Side-chain replacements in a minibinder against a DUF7718 protein

Our target is a DUF7718 domain-containing protein from Halobacteria. The site we are looking at takes in a strand near its N-terminus, two further strands with the turn between them, and one face of a helix.

Here is the target: MTDYEVTPPPERLADRVQLRTAFSTERGEVTKFMIQLEYWLDGDWHEVVRYDHDRDAPGGHDVTEEGVHRDVYRDGEKYDTEEVSPPIPANEAFDHAEEDLRENIERLIKRFEKWHGVKDRSDP

And here is the starting minibinder, 63 residues long: VKRSENLTVEDLLRILEEIEDTGKGARRAFLILLQMLAAKMGISLEEAARVAQAYIERRRAAR

Predicted structure:
């Protein structure tokens, strides 16, 4: 029986936006996961939001007890934690976190851009 | 524990088989693994899906 840790290359979603994902499995069951939306700012990728399930990490979330949460970053630090779901199994939580991200991604990016003074061409 | 940098084509196929055997989906994980398989083999995502399906079917037939 082999445990696997899977970390694909980041997925580019837009010019300044990428998605970093990692997960672990045992016998086809997800035991850990991380989904992190990142923004290219001042020469580096910065955390926008992070979803995670990691029972072994200090400060890690357990979605089966806490539900899915969105950790929100501002100025390189965790600024807030937003509840996304009640407690659910980890396999379902991974899919649910991705759905939540895709449903909210434009709002999350626009909020991050406003917080960090990022100019765009459509200022009213 | 096998890490991403050490995952072979066969490892990816085994993980895909294990996920499929649970019957519980994890659709995002499955898609990620197919994308990695496609990249490792130098084939399209559609071709990787066919390779994975054939692997899983062969494994089930051998049981």
């Amino acid at each position: 029986m082999t445990d696997y840790e899977v970390t694909p290359p980041p997925e580019r979603l837009a010019d300044r936006v990428q998605l970093r994902t990692a997960f672990s499995t045992e016998r086809g069951e997800v035991t850990k996961f991380m989904i992190q939306l990142e923004y290219w700012l001042d020469g580096d990728w910065h955390e926008v939001v992070r979803y995670d399930h990691d029972r072994d990490a200090p400060g890690g979330h357990d979605v089966t007890e806490e539900g899915v949460h969105r950790d929100v970053y501002r100025d390189g630090e965790k600024y807030d934690t937003e509840e996304v779901s009640p407690p659910i199994p980890a396999n379902e939580a991974f899919d649910h976190a991705e759905e939540d991200l895709r449903e909210n991604i434009e709002r999350l990016i626009k909020r991050f851009e406003k917080w960090h003074g990022v100019k765009d061409r459509s200022d009213p | 524990v096998k890490r991403s940098e050490n995952l072979t084509v066969e490892d990816l196929l085994r993980i895909l088989e294990e996920i499929e055997d649970t019957g519980k989906g994890a659709r995002r994980a499955f898609l990620i693994l197919l994308q990695m398989l496609a990249a490792k083999m130098g084939i399209s995502l559609e071709e990787a899906a066919r390779v994975a399906q054939a692997y899983i079917e062969r494994r089930r037939a051998a049981r």

The binder's opening loop runs alongside target residues Asp3 to Thr7. Its first helix lies against the target's Tyr4 and the turn at Gly28, and its second helix covers Val6, Phe23 and Phe94. Every structure and outcome here is computed rather than measured, with effects judged by comparing predicted interfaces. Each round starts from the running best.

1. From what the model says, R28Q likely enhances binding. In the binder's second helix, Arg28 forms salt bridges with target Glu11 and Glu98, but also sits near the positive Arg102. Glutamine gives up the bridges, escapes that like charge, and still rests against Phe94 and Glu98. A neutral side chain may suit this mixed patch, at least in this design. This variant becomes the running best.

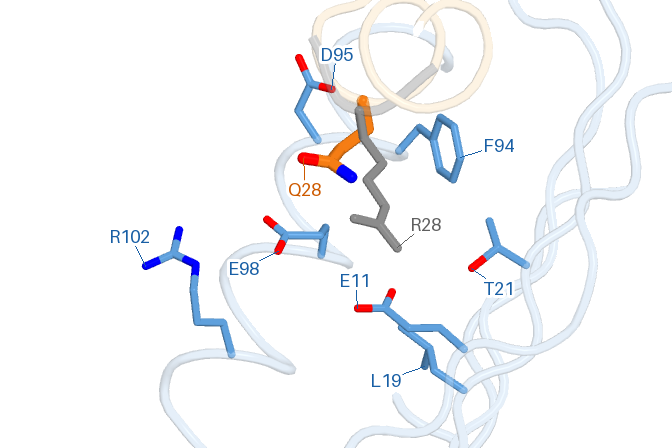
R28Q near target Glu11, Phe94, Glu98 and Arg102, with the old side chain gray, the new one orange and target residues blue. Dashes in these pictures mark polar contacts in a single prediction; some don't hold up in repeat predictions, and the text doesn't count them.

2. If the binder is given I15S, it will likely bind the target far worse. Ile15, in the first helix, leans on the ring of target Tyr4. Serine loses that contact and only grazes Thr25, which suggests that a small polar group cannot fill this hydrophobic space. We keep isoleucine.

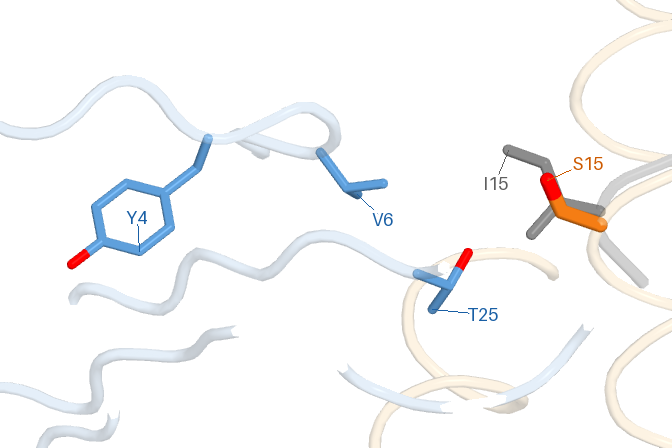
I15S with target Tyr4, Val6 and Thr25.

3. As for R27K, the binder is predicted to end up binding about as well as before. Binder Arg27 hydrogen-bonds to target Asp95 through its backbone, and lysine does the same. A main-chain bond needs no particular side chain, which probably explains the tie. The running best stands.

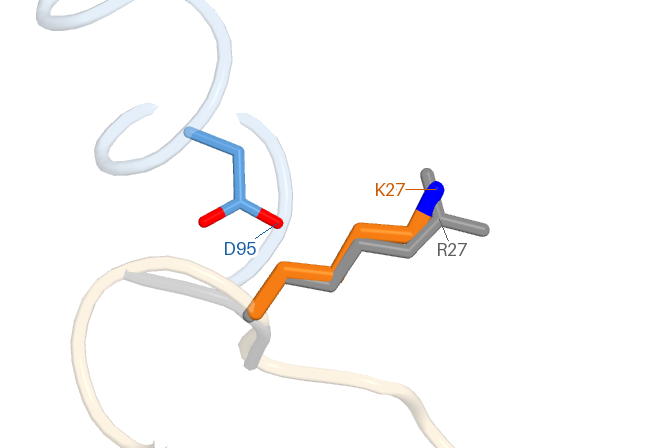
R27K beside target Asp95.

4. In this model, S4Y appears to leave the binder worse at binding the target. Ser4, in the opening loop, pairs backbone to backbone with target Glu5 and hydrogen-bonds to the main chain of Thr7. With tyrosine those bonds disappear, as does the salt bridge from binder Arg3 to Glu5. The ring seems too bulky to let the loop lie along the strand, so serine stays.

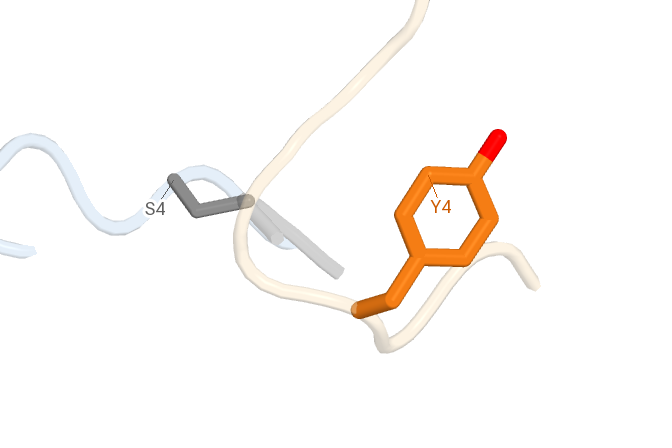
S4Y, with the old binder laid onto the new pose and no target residue close enough to draw.

5. When you put A29E into the binder, predicted affinity for the target falls. Ala29, in the second helix, nestles against target Phe23 and Phe94. Glutamate retains both, reaches Val30 and even hydrogen-bonds to Thr25. Presumably the cost of tucking a charge between aromatic rings outweighs the added contacts. We stay with alanine.

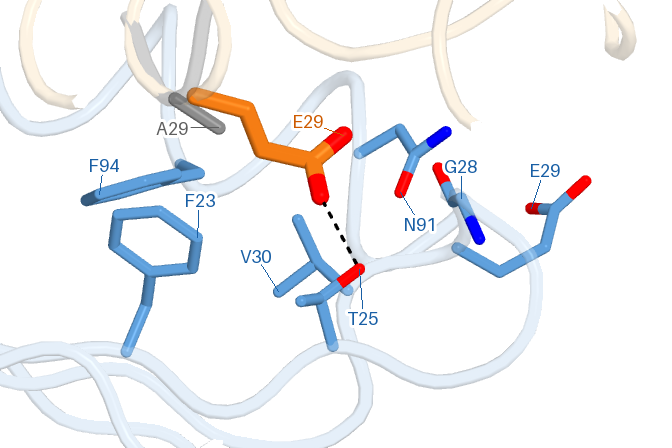
A29E among target Phe23, Thr25, Val30 and Phe94.

6. From what the model says, M36N likely diminishes binding. Further along the second helix, Met36 covers target Val6 and Pro8, whereas asparagine only brushes Val6. It is probably too short and too polar for this greasy patch, and methionine remains.

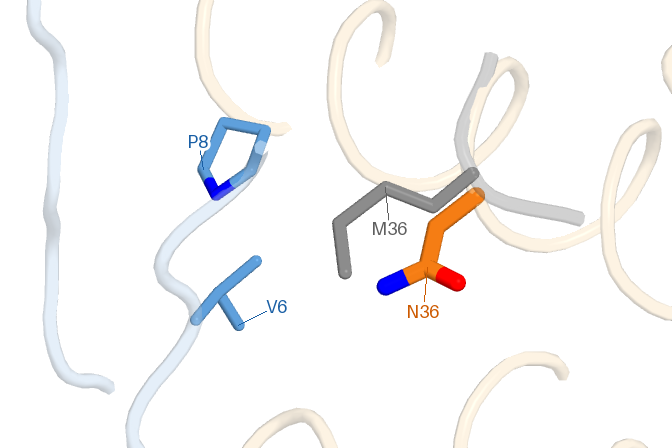
M36N facing target Val6 and Pro8.

7. If the binder is given L12Y/A26Q, it will likely bind the target better. Position 12, in the first helix, makes no lasting target contact as either residue. In the loop between the helices, Ala26 hardly reaches the target, but glutamine hydrogen-bonds to the backbone of target Gly28 and Val30 and lies against Asn91. Those bonds are a plausible explanation, though neither replacement is tested alone. Both go into the running best.

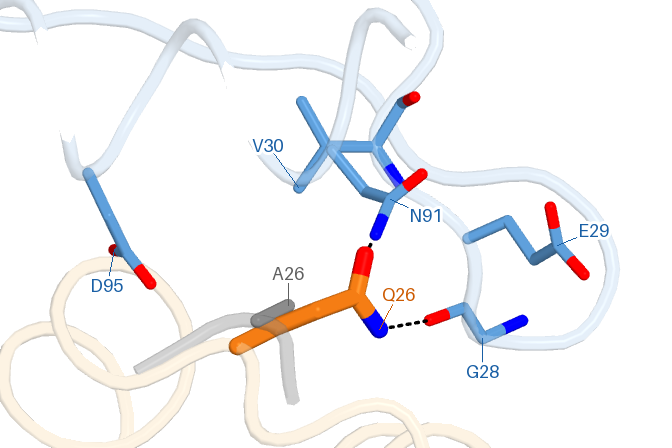
A26Q with target Gly28, Val30 and Asn91.

8. As for L33Q, the binder is expected to end up binding worse. Leu33, in the second helix, presses on target Val6 and Phe23, and glutamine scarcely meets either. Binder Glu18 also loses its hold on the target's turn. A polar amide appears to be a poor substitute for leucine on this nonpolar surface, so we set it aside.

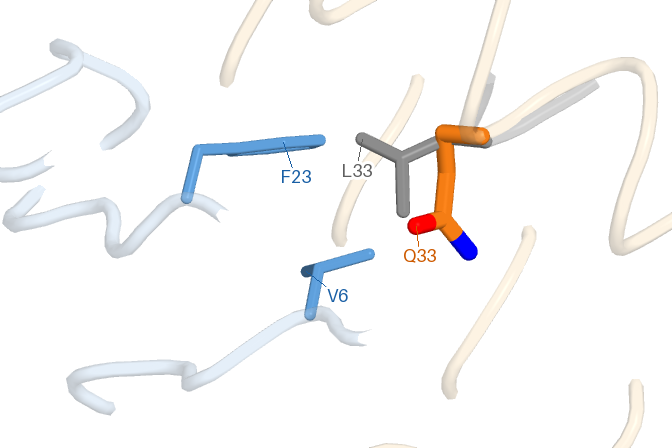
L33Q next to target Val6 and Phe23.

9. In this model, E18T appears to leave the binder no better or worse at binding the target. Glu18, in the first helix, touches target Arg27 and hydrogen-bonds to the backbone of Gly28. Threonine makes only glancing contact with the target, so those interactions seem to count for little. Glutamate stays in the running best.

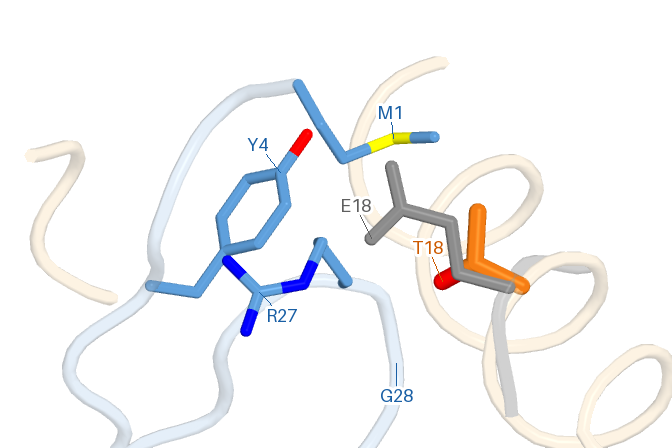
E18T with target Met1, Tyr4, Arg27 and Gly28.

10. When you put Q28R into the binder, modelled affinity for the target holds. The returning arginine forms a salt bridge with target Glu11 and again sits close to Arg102. Notice that this undoes round 1 without a clear penalty. The binder now carries L12Y/A26Q, so context may matter, but the contacts do not settle why. We continue with glutamine.

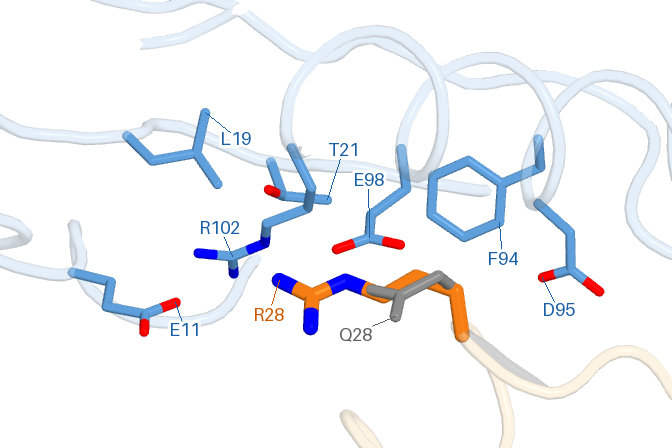
Q28R near target Glu11, Phe94, Glu98 and Arg102.

11. From what the model says, K2R/E18S likely has no effect on binding. In the opening loop, arginine preserves the backbone pairing of Lys2 with target Asp3 and Glu5, along with its contacts to Thr2 and Tyr4. Serine at 18, like threonine, largely lets go of the target's turn. Both positions look tolerant, and neither replacement is carried forward.

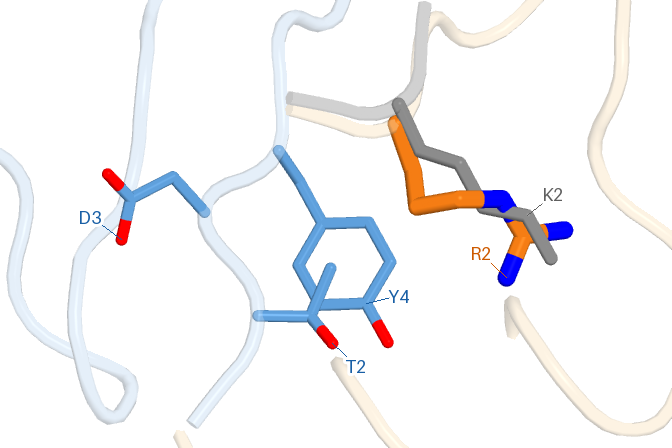
K2R alongside target Thr2, Asp3 and Tyr4.

12. If the binder is given Q28H, it will likely bind the target no differently. Histidine rests on target Phe94 and Glu98 as glutamine does, and the backbone bond to Asp95 survives. A new salt bridge from binder Arg27 to target Glu99 brings no evident benefit. The running best is unchanged.

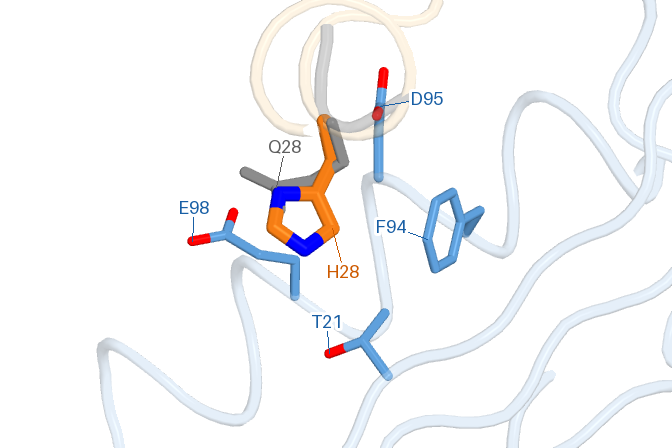
Q28H with target Phe94, Asp95 and Glu98.

13. As for R27A, the prediction is that the binder ends up binding about as well as before. This goes further than lysine did, removing both length and charge, yet the bond to target Asp95 persists. That supports the idea that the backbone does the work here. We leave arginine in place.

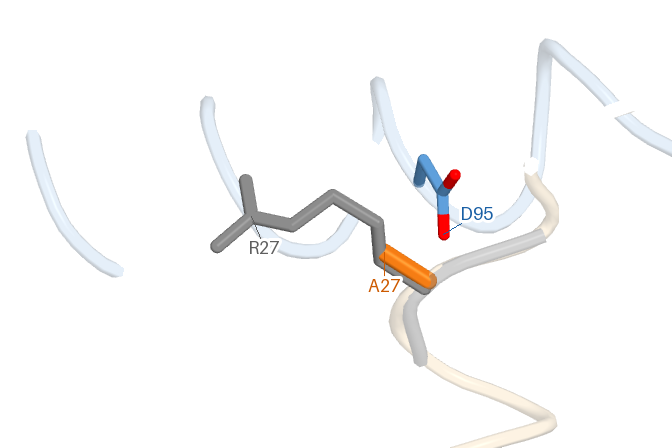
R27A beside target Asp95.

14. In this model, L7F appears to leave the binder better at binding the target. Leu7, in the opening loop, contacts target Tyr4, while phenylalanine spans both Tyr4 and Val6. Binder Ser4 also settles against Val6, though it gives up a hydrogen bond to Glu5. The broader ring probably covers the strand's hydrophobic face more fully, and it joins the running best.

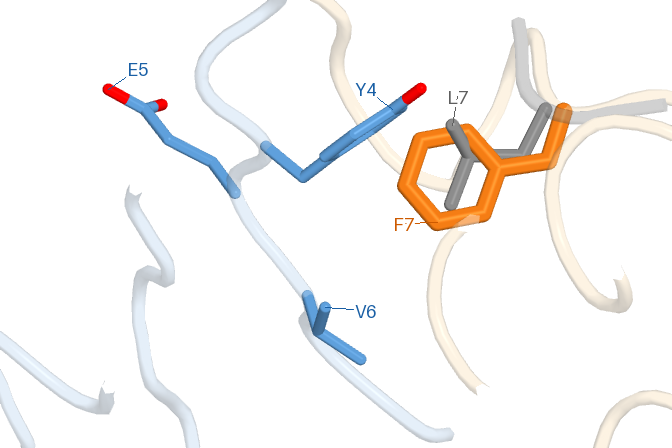
L7F against target Tyr4, Glu5 and Val6.

15. When you put K2N into the binder, computed affinity for the target holds. Like lysine, asparagine pairs its backbone with target Asp3 and Glu5 and touches Tyr4. The positive charge therefore seems dispensable, but with nothing gained we keep Lys2.

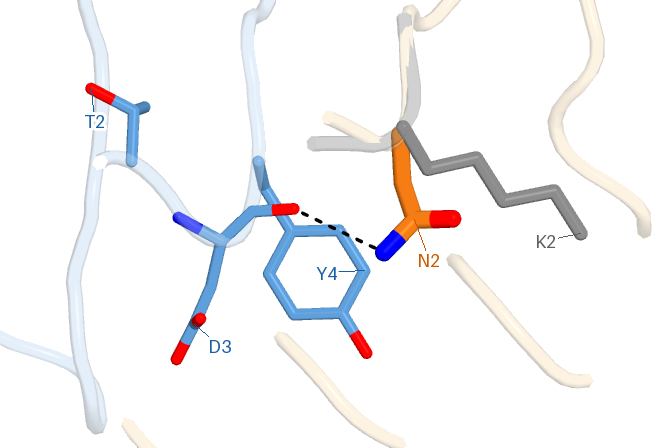
K2N alongside target Thr2, Asp3 and Tyr4.

16. From what the model says, F7W/I15F likely diminishes binding, and by a large margin. Trp7 still lies on target Tyr4 and Val6, and Phe15 extends beyond Tyr4 to Val6 and Thr25. Small losses at binder Ser4 and Glu18 hardly explain such a drop. Two enlarged side chains may crowd the same patch, but we cannot assign the blame to either. Both are discarded.

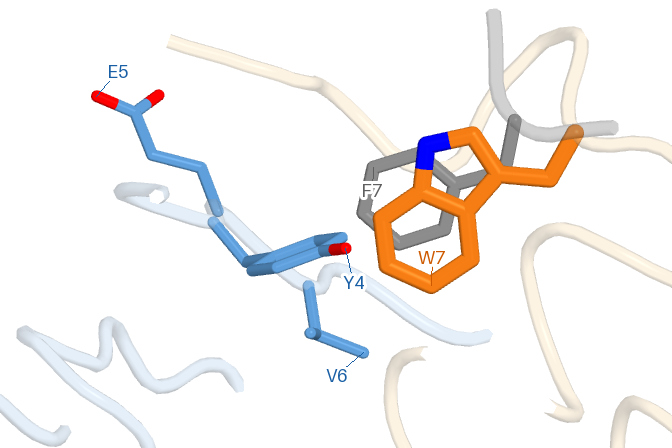
F7W against target Tyr4, Glu5 and Val6.

The best design overall is the one from round 14. It carries L7F/L12Y/A26Q/R28Q, has a confidently modelled interface, and is predicted to bind far better than the start.

Here is its sequence: VKRSENFTVEDYLRILEEIEDTGKGQRQAFLILLQMLAAKMGISLEEAARVAQAYIERRRAAR

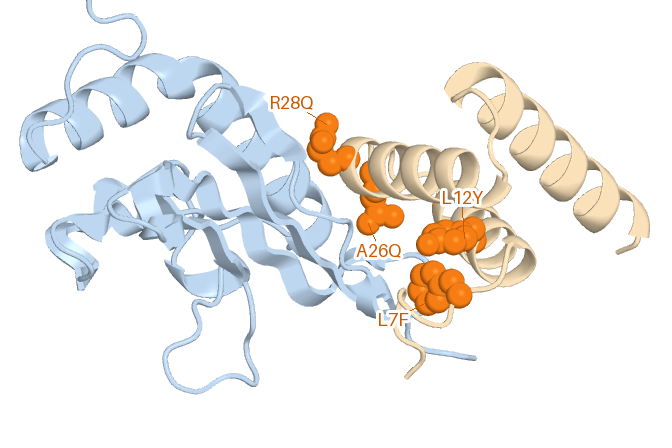
The whole final complex, with the target pale blue, the binder pale orange and side chains that differ from the start as orange spheres.

So what does this target want? The predictions favor well-fitted hydrophobic cover: binder Phe7 and Ile15 on target Tyr4, and binder Leu33 and Met36 across target Val6, Pro8 and Phe23. Binder Ile32 shares that surface, though it is never varied. They favor small residues where the chains come close, with Ser4 beside the target's strand and Ala29 against its phenylalanines. They also favor Gln26, which reaches the target's backbone, in combination with Tyr12.

Binder positions 2 and 27 bond through the main chain and, like 18, accept the alternatives tried. Glutamine suits position 28, although histidine and arginine match it in the later design. What the predictions advise against is polar residues at 15, 33 or 36, a bulky ring at 4, a charged glutamate at 29, and the larger aromatics at 7 and 15 together.